A nanobody against Arcicella glyoxalase

This site on glyoxalase from Arcicella posed a problem of mixed chemistry. Its helices and adjoining loops placed charged and amide side chains among nonpolar ones, so a binder had to cover hydrophobic surface while compensating any polar groups it took out of water. All structures and binding effects described here were computed, and none was measured.

Target sequence: MNRETDIKNIRPILTFEIEAEGELEKFQNEVLRPILKLQHELLKQIFKTYCDKRKGTFYKLSDKDKLIYIDQAVRKDMKFKHYLEGIITGVFTLEEYQNFLKNEEELTKRMVNLLVQRLQSGV

Starting nanobody: QLQLQESGPGLVKPSETLSLTCTVSGGSVSDSKYYWGWIRQPPGKGLEWIGHILGAVITYYNPSLENRVTISVDTSKNQFSLKLSSVTAADTAVYYCARADRKEPDAELIEGWYRGQGTLVTVSS

Predicted starting complex, target first:
Amino acid sequence: MNRETDIKNIRPILTFEIEAEGELEKFQNEVLRPILKLQHELLKQIFKTYCDKRKGTFYKLSDKDKLIYIDQAVRKDMKFKHYLEGIITGVFTLEEYQNFLKNEEELTKRMVNLLVQRLQSGV
Amino acid sequence: QLQLQESGPGLVKPSETLSLTCTVSGGSVSDSKYYWGWIRQPPGKGLEWIGHILGAVITYYNPSLENRVTISVDTSKNQFSLKLSSVTAADTAVYYCARADRKEPDAELIEGWYRGQGTLVTVSS
Repeated sequence: MNRETDIKNIRPILTFEIEAEGELEKFQNEVLRPILKLQHELLKQIFKTYCDKRKGTFYKLSDKDKLIYIDQAVRKDMKFKHYLEGIITGVFTLEEYQNFLKNEEELTKRMVNLLVQRLQSGV
Repeated sequence: QLQLQESGPGLVKPSETLSLTCTVSGGSVSDSKYYWGWIRQPPGKGLEWIGHILGAVITYYNPSLENRVTISVDTSKNQFSLKLSSVTAADTAVYYCARADRKEPDAELIEGWYRGQGTLVTVSS
């Protein structure tokens, strides 16, 4: 098994008509977005489990309150946030992880924004 | 039929605040089915997401700009606005207001957002 090659092979290829400007936008488009797309169905199941373990309160909310609930769950529940971050970073190559660390604070914010957006698409 | 119309000054002096308004017709800015946002394209460069509003309730910003940007909504006028403070020449761009269907899995790809005609804002003395 060659982890680096195998990880790249399972990730979807996204095509951008206009090349990204800057390292952060490039990392987001070439690493984060493909991995979020790869993990989409797993993330849906993870969020369903999260809600079920909390008595299913989420399912009774209005659509607007569901969107707020997702935002708060991902941003304010630190155990859940770190769990989701691990789902994404676990699919990085070693080189990508080293590049991520160079701008960790901002790339984490971008990752969290994309996670929230991805889960909110299901409402 | 949805229409998005940008309005605001086309020239802004360095260090001042860039201010634009998007007027929405054929839709509602409080509709939480959609992201309502701002995208810019500097001359000869790619599209850059600035931020967006979800259902007139939650605002998300590009982390590279979050310290200088405010997006607000006026539901009574069916408008949303952009303020970008402390501008420099690097902020010269065509600015678009835009809408995306939140339920689309690829809504994160800003190239596919529905955009207005755009308005050029030049930052210059």

Residues are numbered sequentially along each chain, without an antibody scheme, and swaps always refer to the binder. In the starting model, the binder's CDR2 loop lay against target L67, I68 and D71, and the neighbouring framework met target E106, K109 and R110. CDR3 reached target F16, R33, K37 and the C-terminal stretch.

Mutant 1. A107->L and E111->T, both in CDR3, improved predicted binding over the start. Binder E111 had only grazed target F16, whereas threonine settled against I18. Binder A107 had brushed target Q117, and leucine found no lasting partner. Elsewhere, binder Y35 gained a hydrogen bond to target Q120. The added contacts may have helped, though neither swap was tested alone. Both were carried forward.

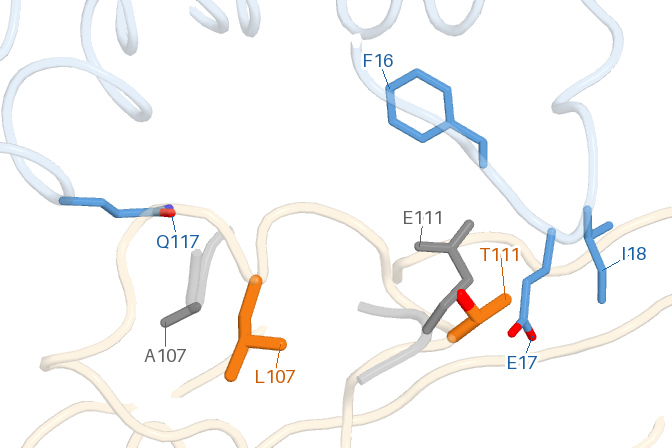
E111->T and A107->L with target F16, E17, I18 and Q117, showing old side chains in gray, new ones in orange and target residues in blue. Here and below, any dashes link polar atoms that lie close in one sampled model; the text goes by what most predictions agree on, which may be fewer bonds.

Mutant 2. D106->S in CDR3 ranked lower than the best design so far and was dropped. The aspartate had rested against target K37 and formed salt bridges with K37 and R118, while serine made no persistent contact. A neutral hydroxyl was probably a poor substitute for a carboxylate beside these cations.

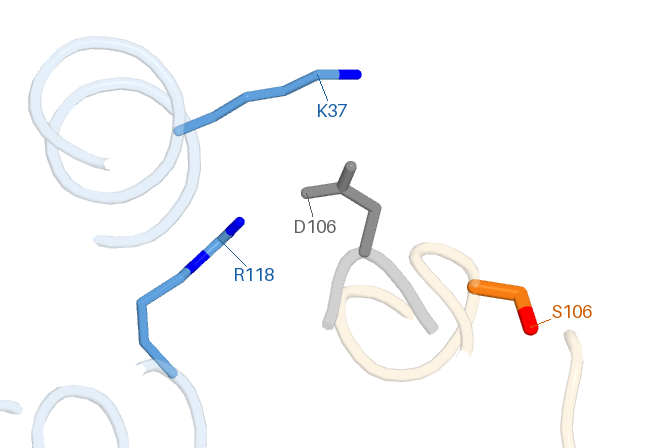
D106->S with target K37 and R118.

Mutant 3. With I58->L in CDR2 and R102->Y in CDR3, predicted affinity decreased. Leucine covered target I68 and D71 as isoleucine had. Tyrosine preserved the arginine's packing against target L67 and Q120 but lacked its hydrogen bonds to the backbone of Q120 and V123. That loss was a plausible cause, although a cost from leucine could not be excluded. Neither swap was kept.

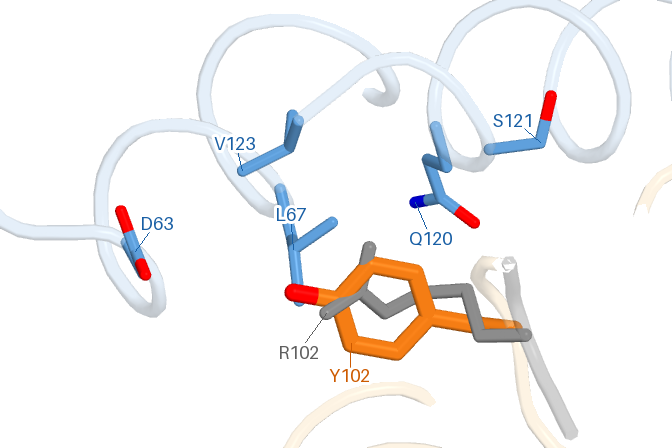
R102->Y with target D63, L67, Q120, S121 and V123.

Mutant 4. Pairing R102->Y with E108->V in CDR3 had a negative predicted effect, and the pair was set aside. Tyrosine again lacked the arginine's backbone bonds. Valine retained a main-chain hydrogen bond to target R33 but gave up the glutamate's packing and salt bridge there. The shared tyrosine suggested, without proving, a common cause with the previous mutant.

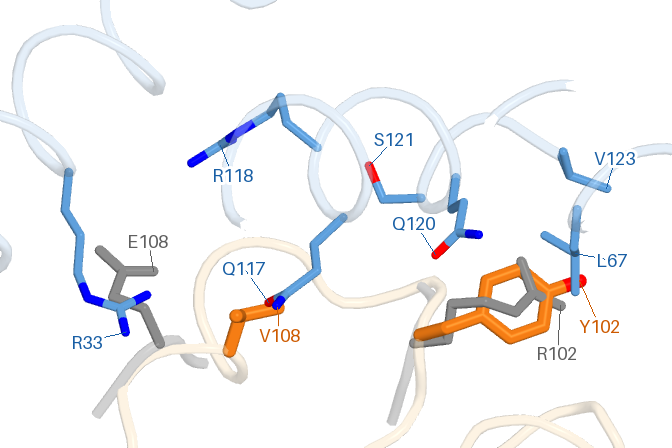
R102->Y and E108->V with target R33, L67, R118, Q120 and V123.

Mutant 5. S32->V in CDR1 with I110->G in CDR3 ranked higher and became the best design so far. Serine had scarcely reached target L67, whereas valine packed against both K64 and L67. Its branched hydrocarbon plausibly suited the leucine and the lysine's aliphatic stem. Binder I110 had lacked a stable partner, and glycine only skimmed target E17 and I18, but it could have contributed by freeing the loop.

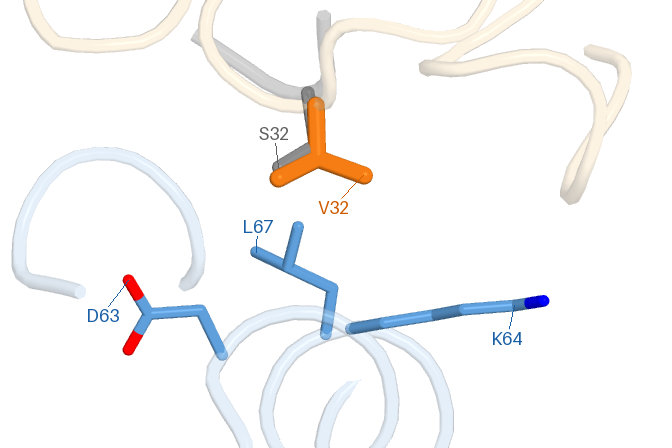
S32->V with target D63, K64 and L67.

Mutant 6. L54->P in CDR2 and P105->Y in CDR3 greatly reduced predicted binding and were discarded. Binder L54 had covered target L67, which proline hardly reached. Binder P105 had met target H40 and R118, and tyrosine hydrogen-bonded to both while also lying against S121. Lost nonpolar contact or altered loop shapes may have outweighed these additions, since inserting or removing proline changes backbone freedom.

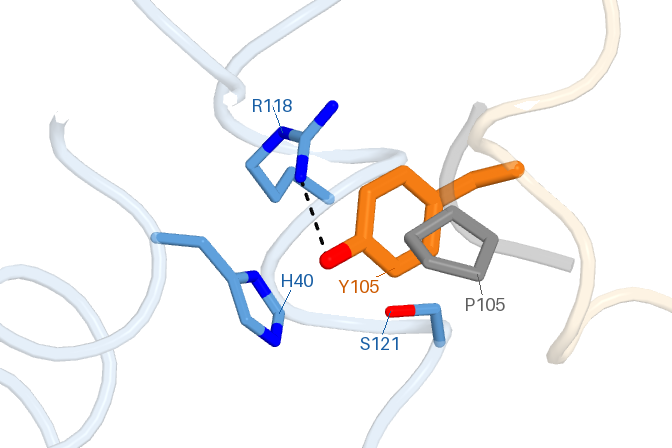
P105->Y with target H40, R118 and S121.

Mutant 7. The design carrying I58->H and R102->S was expected to be a much weaker binder and was not retained. Histidine left target I68 but formed hydrogen bonds to Q120 and the backbone of L67. Serine merely brushed target S121 and G122, losing the arginine's hold on L67, Q120 and V123. Framework contacts with target E25 and E106 were also lost. The new polar bonds apparently did not make up the difference.

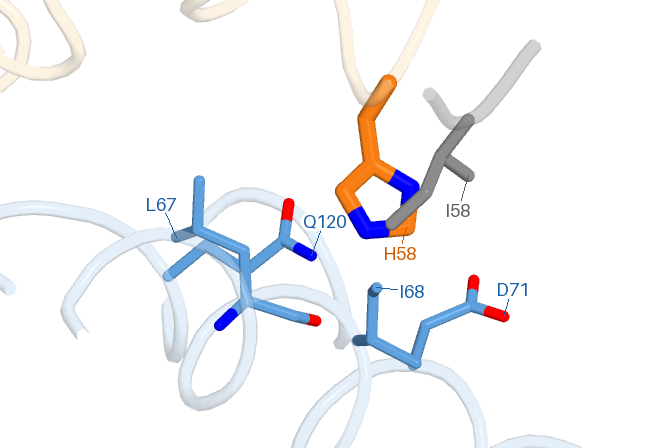
I58->H with target L67, I68, D71 and Q120.

Mutant 8. K103->P in CDR3 ranked far lower and was rejected. Lysine had only lightly touched target S121 and V123, and proline still grazed S121, so direct contacts explained little. Along the loop, however, binder R102 lost its packing against target Q120, binder D106 its packing against target K37, and binder L107 its backbone bond to target R33. Proline's ring probably distorted the loop that presented them.

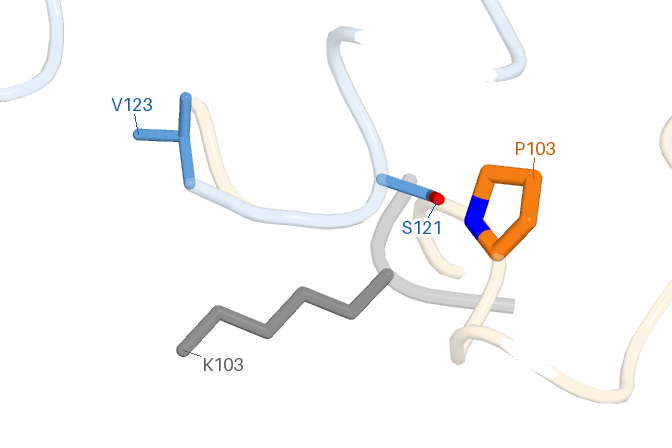
K103->P with target S121 and V123.

Mutant 9. For Y61->N in CDR2 together with R102->N, predicted affinity decreased sharply. The first swap removed only a glancing contact with target N113. The second exchanged the arginine's contacts with target L67, Q120 and V123 for a main-chain bond to G122. Asparagine seemed too short to span that surface, though the other swap may have shared the cost. Both were dropped.

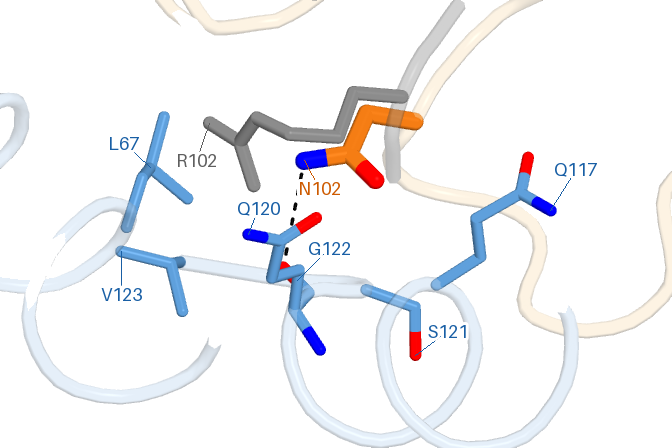
R102->N with target L67, Q120, G122 and V123.

Mutant 10. P105->E and D106->V reduced predicted binding and were not adopted. Glutamate formed a salt bridge with target K37 in place of the proline's contacts with H40 and R118. Valine found no steady partner, forfeiting the aspartate's bridges to target K37 and R118. An acid one position earlier apparently could not replace the original arrangement.

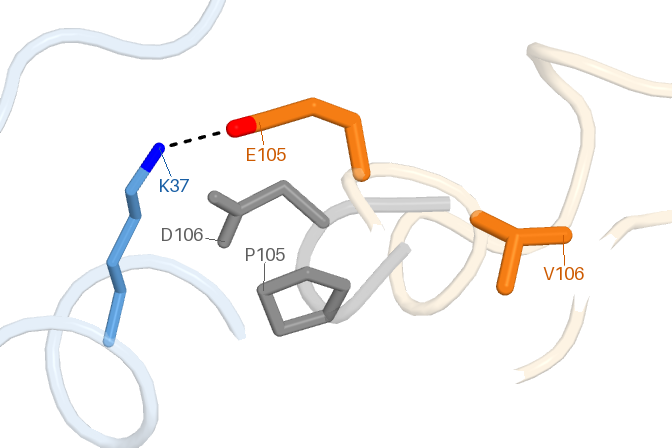
P105->E and D106->V with target K37, the old binder superimposed on the new pose.

Mutant 11. R102->E alone had a strongly negative predicted effect, so arginine stayed. Glutamate hydrogen-bonded to the target backbone at G122 and V123, but no longer lay against L67 and Q120 or bonded to Q120. Backbone bonding alone therefore seemed insufficient. Arginine's long stem and positively charged donor group probably fitted this end of the helix better.

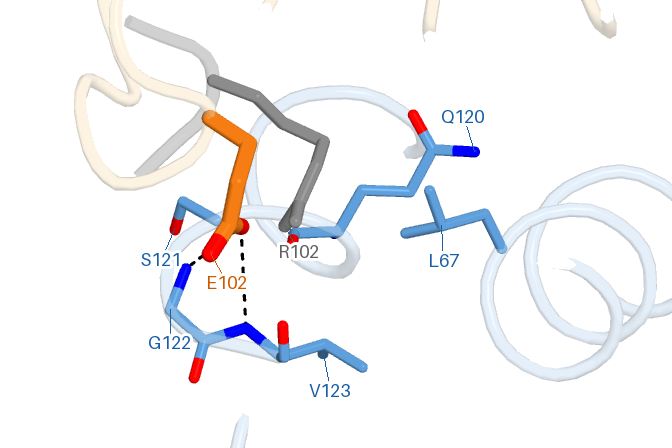
R102->E with target L67, Q120, S121, G122 and V123.

Mutant 12. L107->Q left predicted binding essentially unchanged, and leucine was retained. The leucine's link to target R33 had run through its main chain, and glutamine made no lasting contact. Nearby, binder D106 lost its bridge to target K37, while binder E108 gained a bond to the backbone of target E17. Such shifts may have balanced, and the side chain at 107 appeared to matter little.

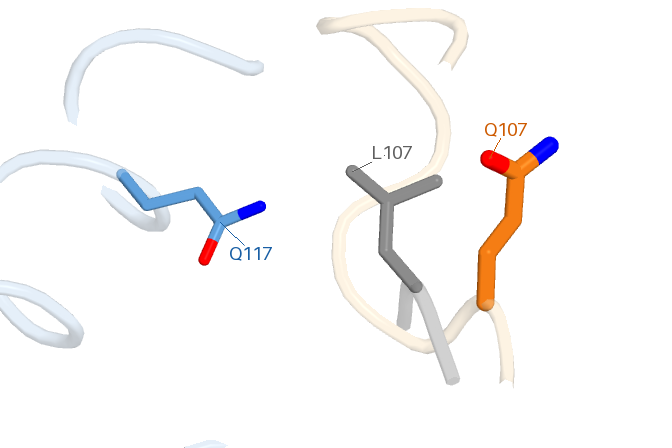
L107->Q with target Q117.

Mutant 13. R102->K with G110->T ranked lower, leaving the best design so far in place. Lysine reproduced the arginine's contacts with target L67, Q120 and V123, and threonine packed against target E17 and I18, which glycine had only skimmed. The contacts did not explain the decline or show which swap caused it.

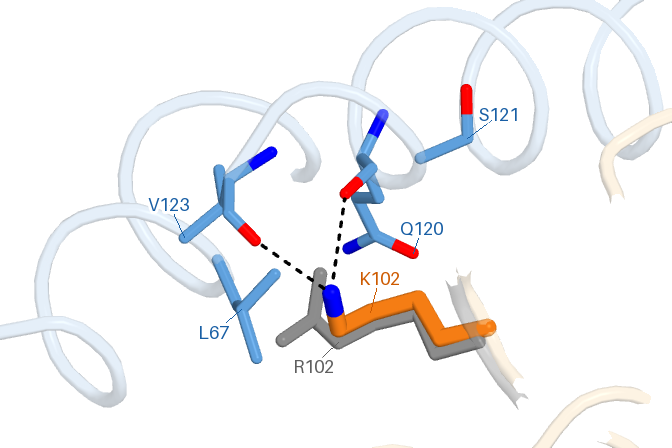
R102->K with target L67, Q120, S121 and V123.

Mutant 14. Y60->F in CDR2 increased predicted affinity and was carried forward. Removing the hydroxyl cost a hydrogen bond to target Q120, but the ring now lay against Q117 as well as V116. Binder H52 and G55 gained hydrogen bonds to target Q117 and K64, respectively, although some contacts elsewhere lapsed. The hydroxyl may not have repaid the cost of leaving water, or its removal may have let CDR2 settle differently.

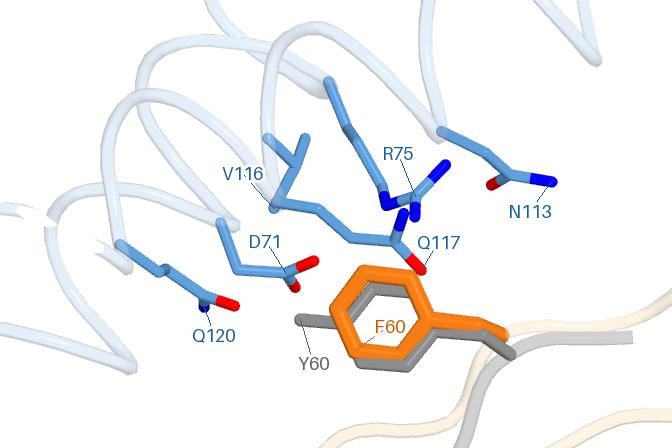
Y60->F with target D71, R75, N113, V116, Q117 and Q120.

Mutant 15. V32->F and K103->W were expected to give a weaker binder, and neither was kept. Phenylalanine added target D63 to the valine's contacts with K64 and L67. Tryptophan bonded to the backbone of target V123, a residue lysine had only grazed. However, binder G55 lost its bond to target K64, and binder V57 and D106 stopped packing against target I68 and K37, respectively. The larger rings may have displaced these neighbours.

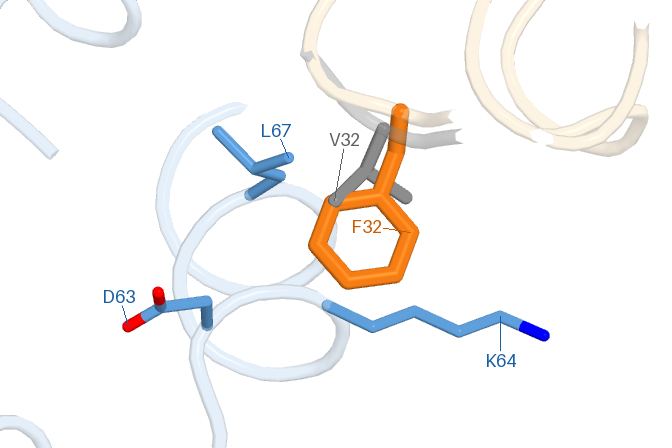
V32->F with target D63, K64 and L67.

Mutant 16. V57->T and Y61->I, both in CDR2, ranked about level with the best design so far and were not taken up. Threonine lost the valine's contact with target I68 and only brushed K64. Isoleucine preserved the main-chain bond to target N113, an interaction that need not depend on the side chain. Both positions appeared to allow some variation.

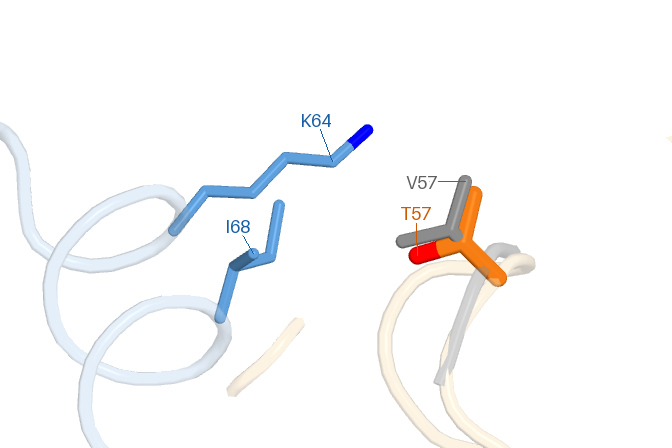
V57->T with target K64 and I68.

Mutant 17. E108->R had a roughly neutral predicted effect, and glutamate remained. The glutamate had rested against target F16, whereas arginine hydrogen-bonded to the backbone of target T15. Tolerance of a charge reversal suggested that this design did not need an acid there.

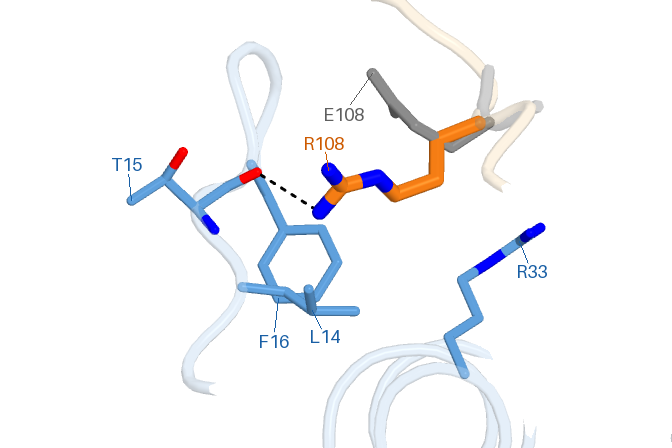
E108->R with target L14, T15, F16 and R33.

The best design overall was mutant 14, which carried S32->V, Y60->F, A107->L, I110->G and E111->T. It ranked far higher than the start, and its interface was predicted with confidence.

Final nanobody: QLQLQESGPGLVKPSETLSLTCTVSGGSVSDVKYYWGWIRQPPGKGLEWIGHILGAVITFYNPSLENRVTISVDTSKNQFSLKLSSVTAADTAVYYCARADRKEPDLELGTGWYRGQGTLVTVSS

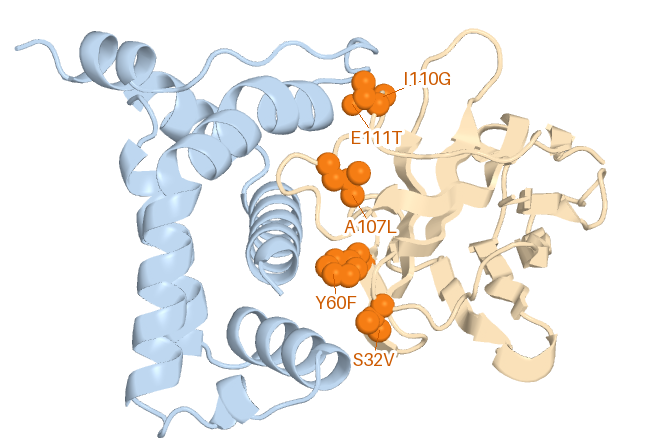
The final complex, with the target in pale blue, the binder in pale orange and side chains that differ from the start as orange spheres.

The predictions favored aliphatic side chains over target K64, L67 and I68, supplied by binder V32, L54, V57 and I58, and phenylalanine over tyrosine at binder position 60, against target V116 and Q117. Polar contacts accompanied this packing: binder Y35 and H52 bonded to target Q120 and Q117, and framework N62, S64 and E66 engaged target R110, E106 and K109, although none of these polar binder residues was varied.

In CDR3, they favored arginine at 102, lying along target L67 and Q120 and bonding to the backbone, and aspartate at 106, facing target K37 and R118. Every mutant that replaced either ranked lower. Small residues at binder positions 110 and 111 belonged to improved pairs, while 57, 61, 107 and 108 allowed some change.

The predictions argued against a short or acidic side chain at binder position 102, loss of the acid at 106, and proline at 103. Paired swaps also cast doubt on proline at 54 and large rings at 32 and 103. Extra hydrogen bonds or bulk generally brought no predicted gain when they came at the expense of the central packing or the CDR3 contacts.